# Minibinder design against an Actinomycetota tetratricopeptide repeat protein

Target sequence: MATGARVSGRGASWQDSFVTDSTLAARDWDPGRHGATAAGPDEGPYEWFVLARVHLVEGRARDAADLFSRVVTADPSSRSAWEGLARARFDSADYDLAAEAFGHLADLAPDDDYAHFGLGLSLWRLRRFAEARDHLGMALAMRPDRADYASALGQVKATLAARRHAGLPPDGQPGDVVPGVFE

Starting binder: MPFDPIEALRQAFEAFLREIEEGPDYFDNPDDPERREERRREIAREALEEFLEQVRAIFRRAQ

Computed backbone of the complex, before any changes:
């Protein structure tokens, strides 16, 4: 199967952002390591970030998102914290909130291909297919070597073409009904 | 120029196949392959619903 050769080759910025200490476990927490912060004497943004990464790796995406949201509140310019929050929200299927976080990351770092890729995937799950195509296209333009970016773009283009041939609008909606149109 | 429902059905099915082969779950978690498989099933279910919406629209338009 072709998918078995490079299954862990997702987003370079995602991997780069979380490579710093993949062996750190939340169970090794030491209260003396973090200094006093705006979050009070028990915890600080560094400890929240470390714990959030552990939760995310272990599949506890909502717990990770809660901690990452505290980190971005304390440090709104942290690219790695916004990326962590966005990924955690995506893994929780909170696609509206994931799109918000990936969008903020793209504002902080407009040349971040991973931010556009994650935003495009989130918009796709929200059935905002034309916007998804645009952001996936930007990600691919930045990293034309990424086969997964090309595959995602190809998939959303096929959906748009099929919807056009079917006579549907380019975007779908959850339930395909706009609030207030139901009369 | 006339609406071609067979071509529309072909396009709908091709889009469906593309989505289930490499679904939109591109965020790998190598530590949890069972969770990855579960998400691919969820993506396939959503892809089927999008396909059926397209098919229903094709039949409405062919009337």
């Amino acid at each position: 199967m072709a998918t078995g050769a490079r299954v862990s080759g997702r987003g370079a910025s995602w991997q780069d952002s979380f490579v710093t200490d993949s062996t750190l476990a939340a169970r090794d927490w030491d209260p003396g390591r973090h200094g006093a912060t705006a979050a009070g004497p028990d915890e600080g943004p560094y400890e929240w970030f470390v714990l959030a990464r552990v939760h995310l790796v272990e599949g506890r995406a909502r717990d990770a998102a809660d901690l990452f949201s505290r980190v971005v509140t304390a440090d709104p310019s942290s690219r790695s914290a916004w990326e962590g929050l966005a990924r955690a929200r995506f893994d929780s299927a909170d696609y509206d909130l994931a799109a918000e976080a990936f969008g903020h990351l793209a504002d902080l770092a407009p040349d971040d291909d991973y931010a556009h890729f994650g935003l495009g995937l989130s918009l796709w799950r929200l059935r905002r297919f034309a916007e998804a195509r645009d952001h996936l296209g930007m990600a691919l333009a930045m990293r034309p070597d990424r086969a997964d970016y090309a595959s995602a773009l190809g998939q959303v283009k096929a959906t748009l073409a099929a919807r056009r041939h079917a006579g549907l609008p380019p975007d779908g909606q959850p339930g395909d009904v706009v609030p207030g149109v139901f009369e | 120029m006339p609406f071609d429902p067979i071509e529309a059905l072909r396009q709908a099915f091709e889009a469906f196949l593309r989505e289930i082969e490499e679904g939109p779950d591109y965020f790998d978690n190598p530590d949890d392959p069972e969770r990855r498989e579960e998400r691919r099933r969820e993506i396939a279910r959503e892809a089927l619903e999008e396909f059926l919406e397209q098919v229903r629209a094709i039949f409405r338009r062919a009337q």

All structures and binding changes here were computed by structure prediction, not measured.

## The central loop and its flanking helices

Trial 1 made R35H/Q54G in the binder's second helix. Arg35 had grazed target Asp91, and Gln54 had rested on target Ala162, Arg163 and Leu168. Against the running best, the pair lost heavily on predicted binding and was dropped. No reliable pose emerged; glycine may have removed packing and loosened the helix.

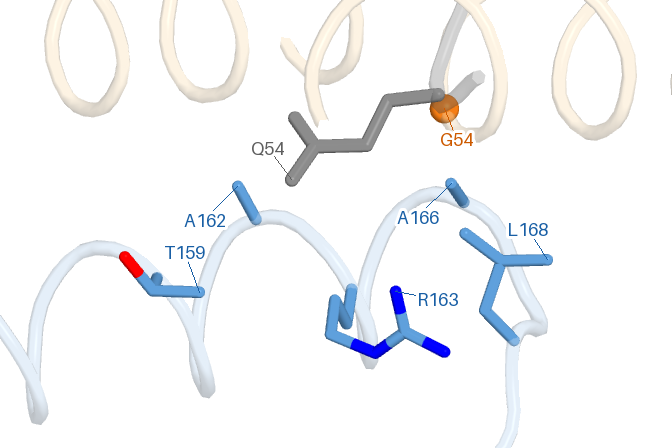
Q54G near target Ala162, Arg163 and Leu168, with the old side chain gray, the new orange and the target blue. Here and below, any dashes link polar atoms that lie close in one sampled model; the discussion ignores those that don't recur across predictions.

Trial 2 made F3L/R18A/Y26E/F27K. Phe3 had brushed target His165, and Arg18 had touched target Gln155. The loop's Tyr26 and Phe27 had covered a largely aromatic target patch including Phe90, Phe102, Tyr114, Phe117 and Leu121. The interface was predicted to bind far worse, with no dependable pose. Charges probably suited that greasy patch poorly.

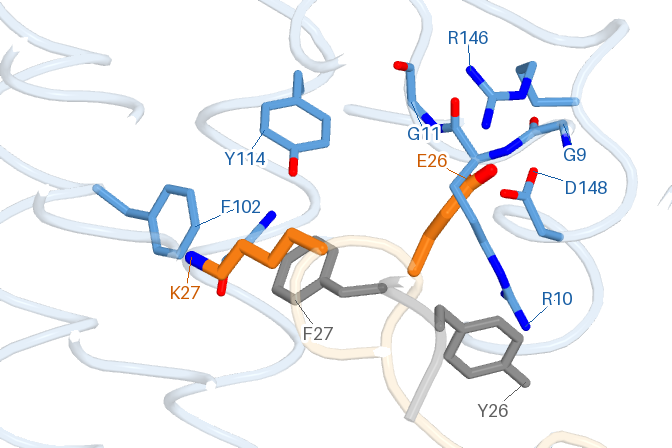
F27K/Y26E laid onto the earlier pose, near target Phe102, Tyr114 and Asp148.

Trial 3 made E19M/D25N/Y26F/D31R. Glu19 had lain on target Trp124, Asp25 had lacked a steady partner, Tyr26 had hydrogen-bonded to target Gln155, and Asp31 had skimmed target Val57. The variant was predicted to engage more strongly and became the running best. Met19 packed on target Trp124 and Gln155, and Asn25 on target Leu121 and Trp124, while Phe26 and Arg31 touched only lightly. Binder Glu42 gained a salt bridge to target Arg125. Neutral side chains beside the tryptophan may have helped, though no swap was isolated.

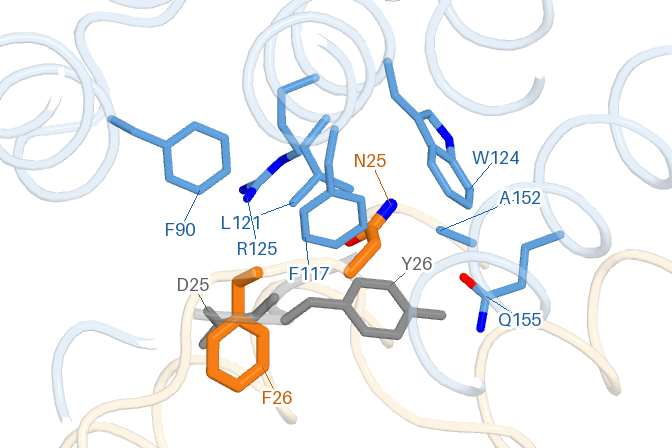
Y26F/D25N near target Phe90, Leu121, Trp124 and Gln155.

Trial 4 made G23H/R31M/E53K/Q54T. Gly23's backbone had bonded to target Gln155, Arg31 had grazed target Val57 and Glu58, Glu53 had paired with target Arg127 and Arg163, and Gln54 had met target Ala162 and Arg163. Given these swaps, the binder was expected to bind far worse. The pose shifted and all those contacts faded. Lysine facing arginines was a plausible cause.

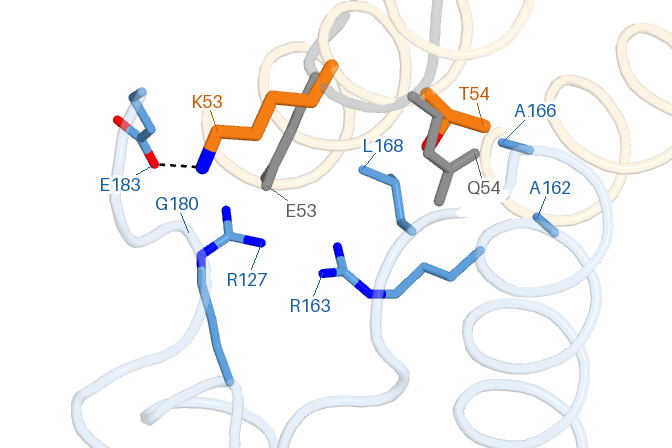
E53K/Q54T near target Arg127, Ala162, Arg163 and Leu168.

Trial 5 made F3I/R31M/E42Q/I43L. Phe3, Arg31 and Ile43 had made glancing contacts, while Glu42 had held a salt bridge to target Arg125. Against the running best, the set lost on computed binding by a wide margin. The pose was uncertain, and neutralizing Glu42 was only one possible reason.

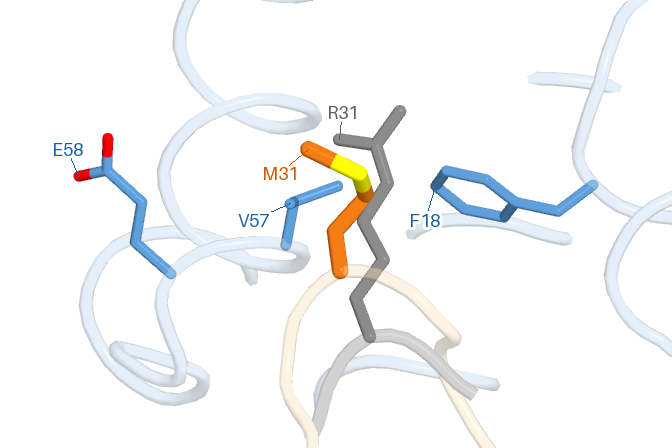
R31M near target Val57 and Glu58.

## Both helices and the surface around target His165

Trial 6 made Q11F/E22L/Q54L/I58L. Gln11, Gln54 and Ile58 had lined the target helix from Ala162 to Ala166, and Glu22 had brushed target Ser151 and Gln155. The modelled interface bound worse. The new residues all packed, but the pose moved and binder Phe27 left target Arg87 and Tyr114. Local hydrophobic gains apparently failed to offset losses elsewhere.

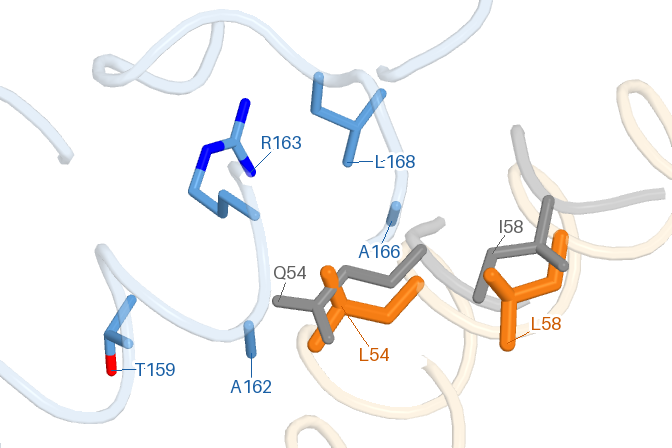
Q54L/I58L near target Ala162, Arg163 and Ala166.

Trial 7 made A12L/D28S. Ala12 had just reached target Ala162, and Asp28 target Arg87. The variant was predicted to engage far less strongly, without a trustworthy pose. Such faint contacts explained little, though leucine may have crowded the helices.

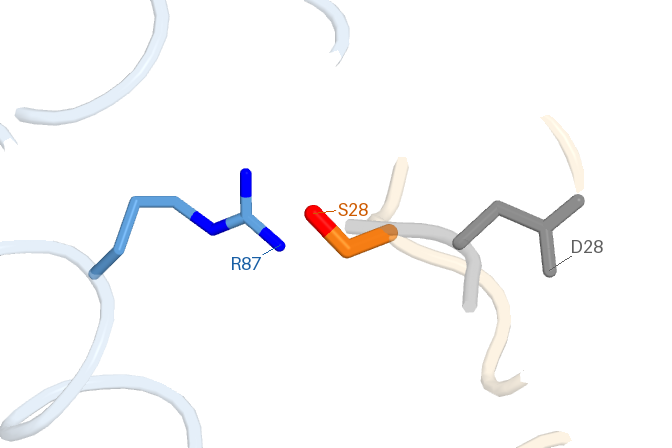
D28S laid onto the earlier pose, beside target Arg87.

Trial 8 made R35E/R39F/A57M/R61E. Arg35 had grazed target Gly59 and Asp91, Arg39 had bonded to that aspartate's backbone, and Ala57 and Arg61 had rested on target Leu168 and Gly167, respectively. With these swaps, the binder was expected to bind much worse. No pose was settled; trading arginines for an acid and a ring near an aspartate may have contributed.

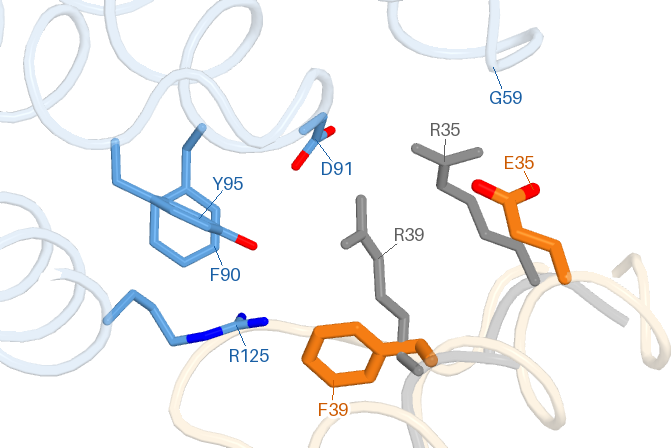
R39F/R35E laid onto the earlier pose, near target Phe90, Asp91 and Arg125.

Trial 9 made R61M alone, near the binder's C-terminus, where arginine had leaned on target Gly167. Against the running best, it roughly tied on predicted binding and was not kept. Methionine only skimmed target Ala166 and Gly167, suggesting that this charge mattered little.

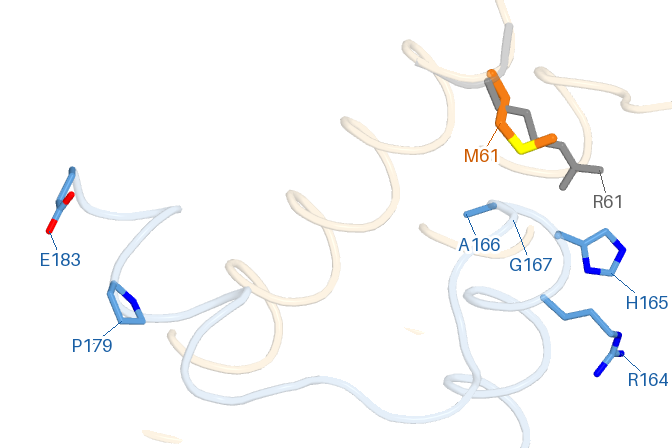
R61M near target Ala166 and Gly167.

Trial 10 made A12Q/A15S/E46A/E53T. The alanines had sat by target Ala162 and Ala158, while Glu46 had paired with target Arg125, and Glu53 with target Arg127 and Arg163. The predicted interface bound far worse, with no credible pose. Perhaps the smaller replacements for the glutamates supplied too little packing to make up for the salt bridges.

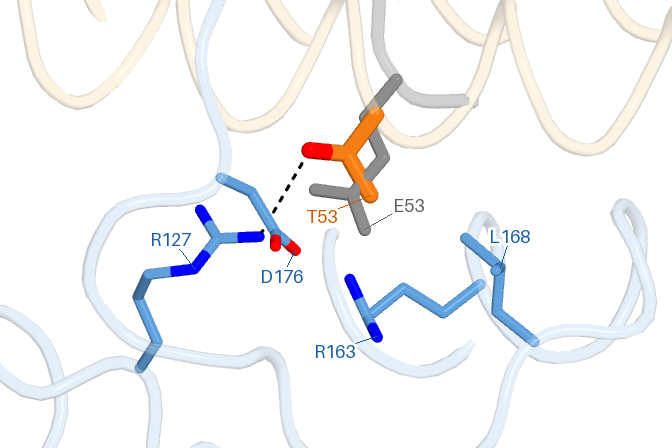
E53T near target Arg127, Arg163 and Leu168.

Trial 11 made A8L in the first helix, where alanine had packed on target His165. The variant was computed to engage far more weakly. Leucine still touched the histidine, but binder Gln11 traded its packing on target Ala162 and His165 for a hydrogen bond to the latter, and binder Met19 left target Gln155. The extra bulk probably unseated the helix.

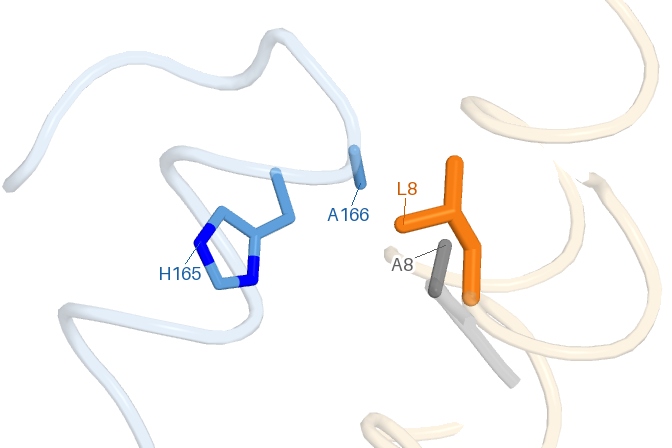
A8L beside target His165 and Ala166.

## The target's C-terminal loop, arginine cluster and aromatic patch

Trial 12 made E53W. The glutamate had bridged to target Arg127 and Arg163 but also lay near the like-charged target Asp176. Given this swap, the binder was predicted to bind better, and it became the running best. Tryptophan spread over target Arg163, Leu168, Gln173, Pro174 and Gly175. Broad packing and relief from repulsion seemingly outweighed the lost salt bridges.

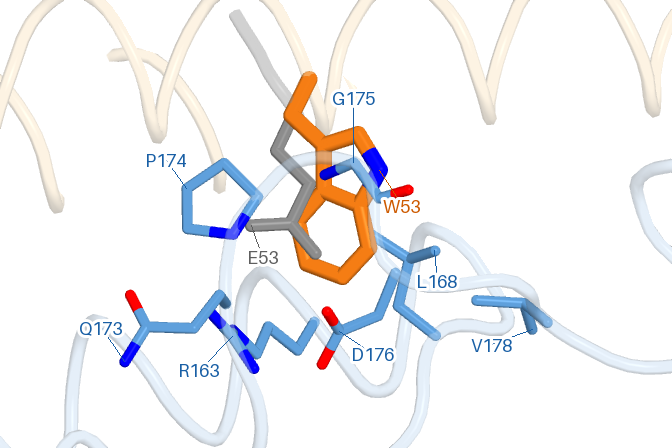
E53W near target Arg163, Leu168, Gln173 and Pro174.

Trial 13 made A15S/E22D/R35D/R39F. Ala15 had packed on target Ala158, Glu22 had bonded to target Ser151, and both arginines had gripped target Asp91. Against the running best, the set lost badly on modelled binding, yielding no reliable pose. As in trial 8, removing both arginines was a reasonable suspect.

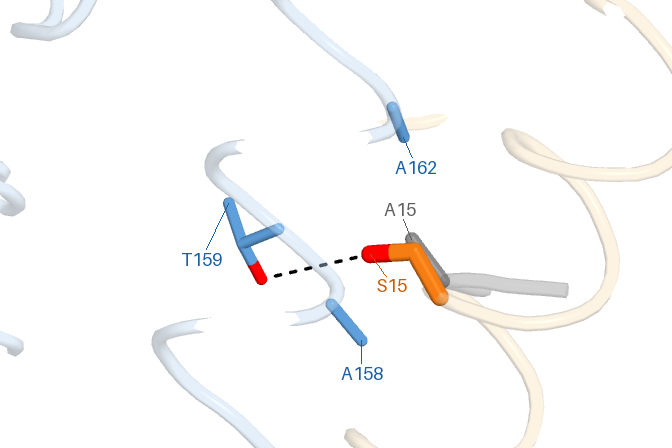
A15S near target Ala158, Thr159 and Ala162.

Trial 14 made E21S/W53E. Glu21 had lacked a steady contact, and Trp53 had covered target Arg163 and the C-terminal loop. The interface was predicted to bind about the same, so Trp53 stayed. In a shifted pose, Ser21 remained unengaged, Glu53 recovered its salt bridges, and binder Glu50 gained packing on target Phe129 and Thr159. Tryptophan's advantage thus appeared to depend on context.

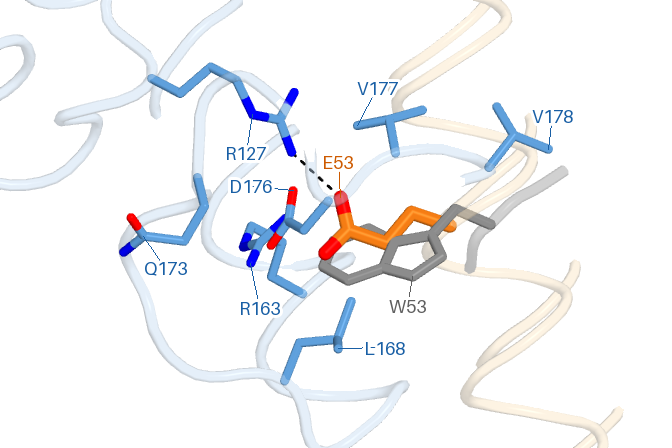
W53E near target Arg127, Arg163, Leu168 and Asp176.

Trial 15 made A15D/R35L/E46D/Q54M. Ala15 had touched target Ala158, Arg35 target Asp91, Glu46 target Arg125 and Arg127, and Gln54 target Ala162 and Leu168. The variant was expected to engage much less strongly. The binder slid, carrying Asp15 to target His165 and Met54 to target Ala166, while Leu35 and Asp46 lost their polar links. Aspartate may have been too polar at 15 and too short at 46.

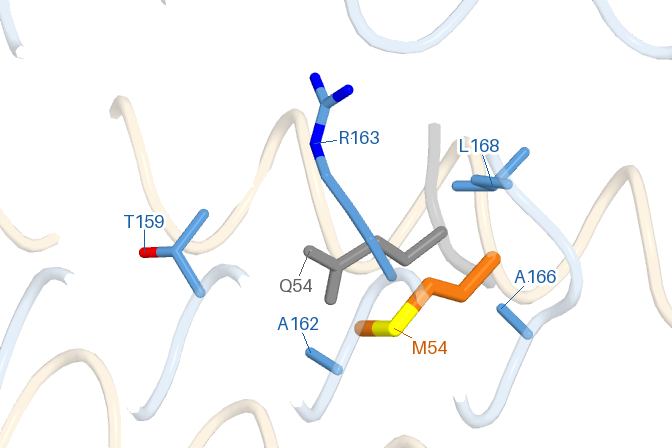
Q54M near target Ala162, Ala166 and Leu168.

Trial 16 made E22N/N25D/F26L/W53E. Glu22 had bonded to target Ser151, Asn25 had met target Asp148 and Ala152, Phe26 had lain on target Phe90 and Arg125, and Trp53 on the target's C-terminal loop. So changed, the binder was predicted to bind worse. The pose shifted: Leu26 entered the aromatic patch and Glu53 regained its salt bridges, but Asn22 and Asp25 barely made contact. Since restoring Glu53 had tied in trial 14, the loop swaps seemed likelier causes.

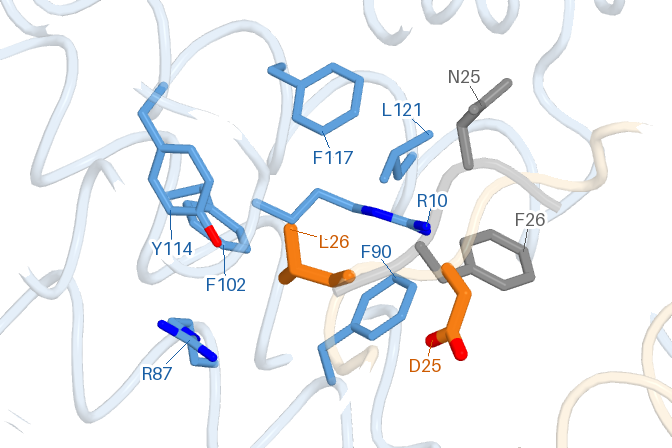
F26L/N25D near target Phe90, Phe102, Tyr114 and Leu121.

Trial 17 made F27H/E46Y. Phe27 had filled the target's aromatic patch, and Glu46 had paired with target Arg125 and Arg127. Against the running best, the pair won on predicted binding and was kept. In a new pose, His27 hydrogen-bonded to target Asp148 while binder Phe26 occupied the patch. Tyr46 bonded to the backbone of target Trp124 and packed on it and on target Arg125, Arg127 and Phe129. The gain plausibly came from adding these contacts with the patch still filled, though neither swap was tested alone.

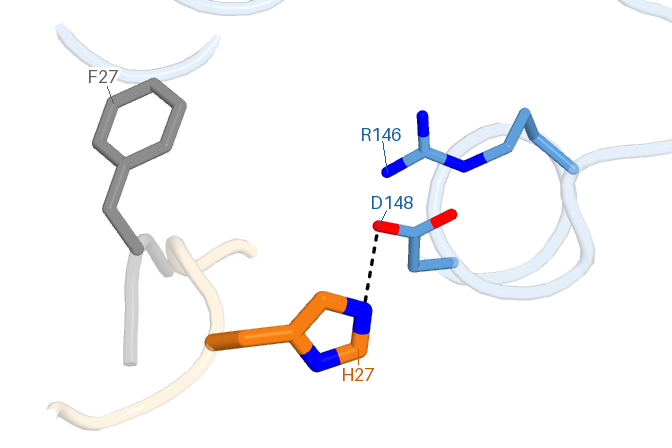
F27H near target Arg146 and Asp148, with the old binder laid onto the new pose.

## The whole interface

The best design carried E19M/D25N/Y26F/F27H/D31R/E46Y/E53W and was predicted to bind far better than the start, with a confidently modelled interface.

Final binder: MPFDPIEALRQAFEAFLRMIEEGPNFHDNPRDPERREERRREIARYALEEFLWQVRAIFRRAQ

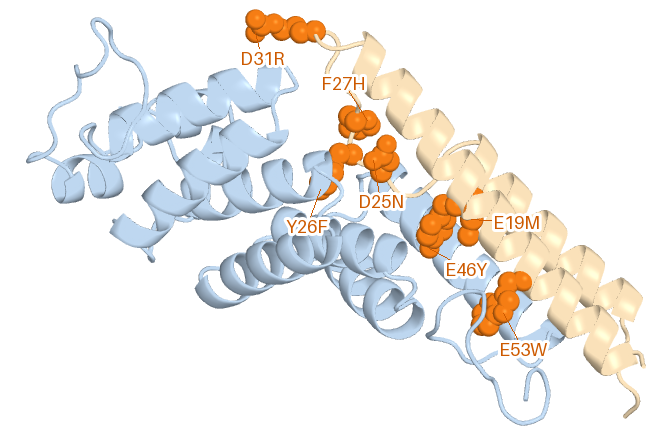
The final complex, with the target pale blue, the binder pale orange and side chains that differ from the start as orange spheres.

The predictions favored an aromatic ring from binder position 26 or 27 in the patch around target Phe90, Phe102 and Tyr114, and methionine at 19 beside target Trp124. Along the second helix, they favored arginines at 35 and 39 facing target Asp91, and glutamates at 42 and 50 facing target Arg125, Arg127 and Arg163. Tyrosine suited 46, and tryptophan suited 53, although glutamate there remained competitive. Position 61 tolerated methionine.

The clearest thing to avoid was bulk at binder position 8. Combined swaps also cautioned, less decisively, against charges in the aromatic patch, lysine at 53, polar residues at 15, and replacing Gln54.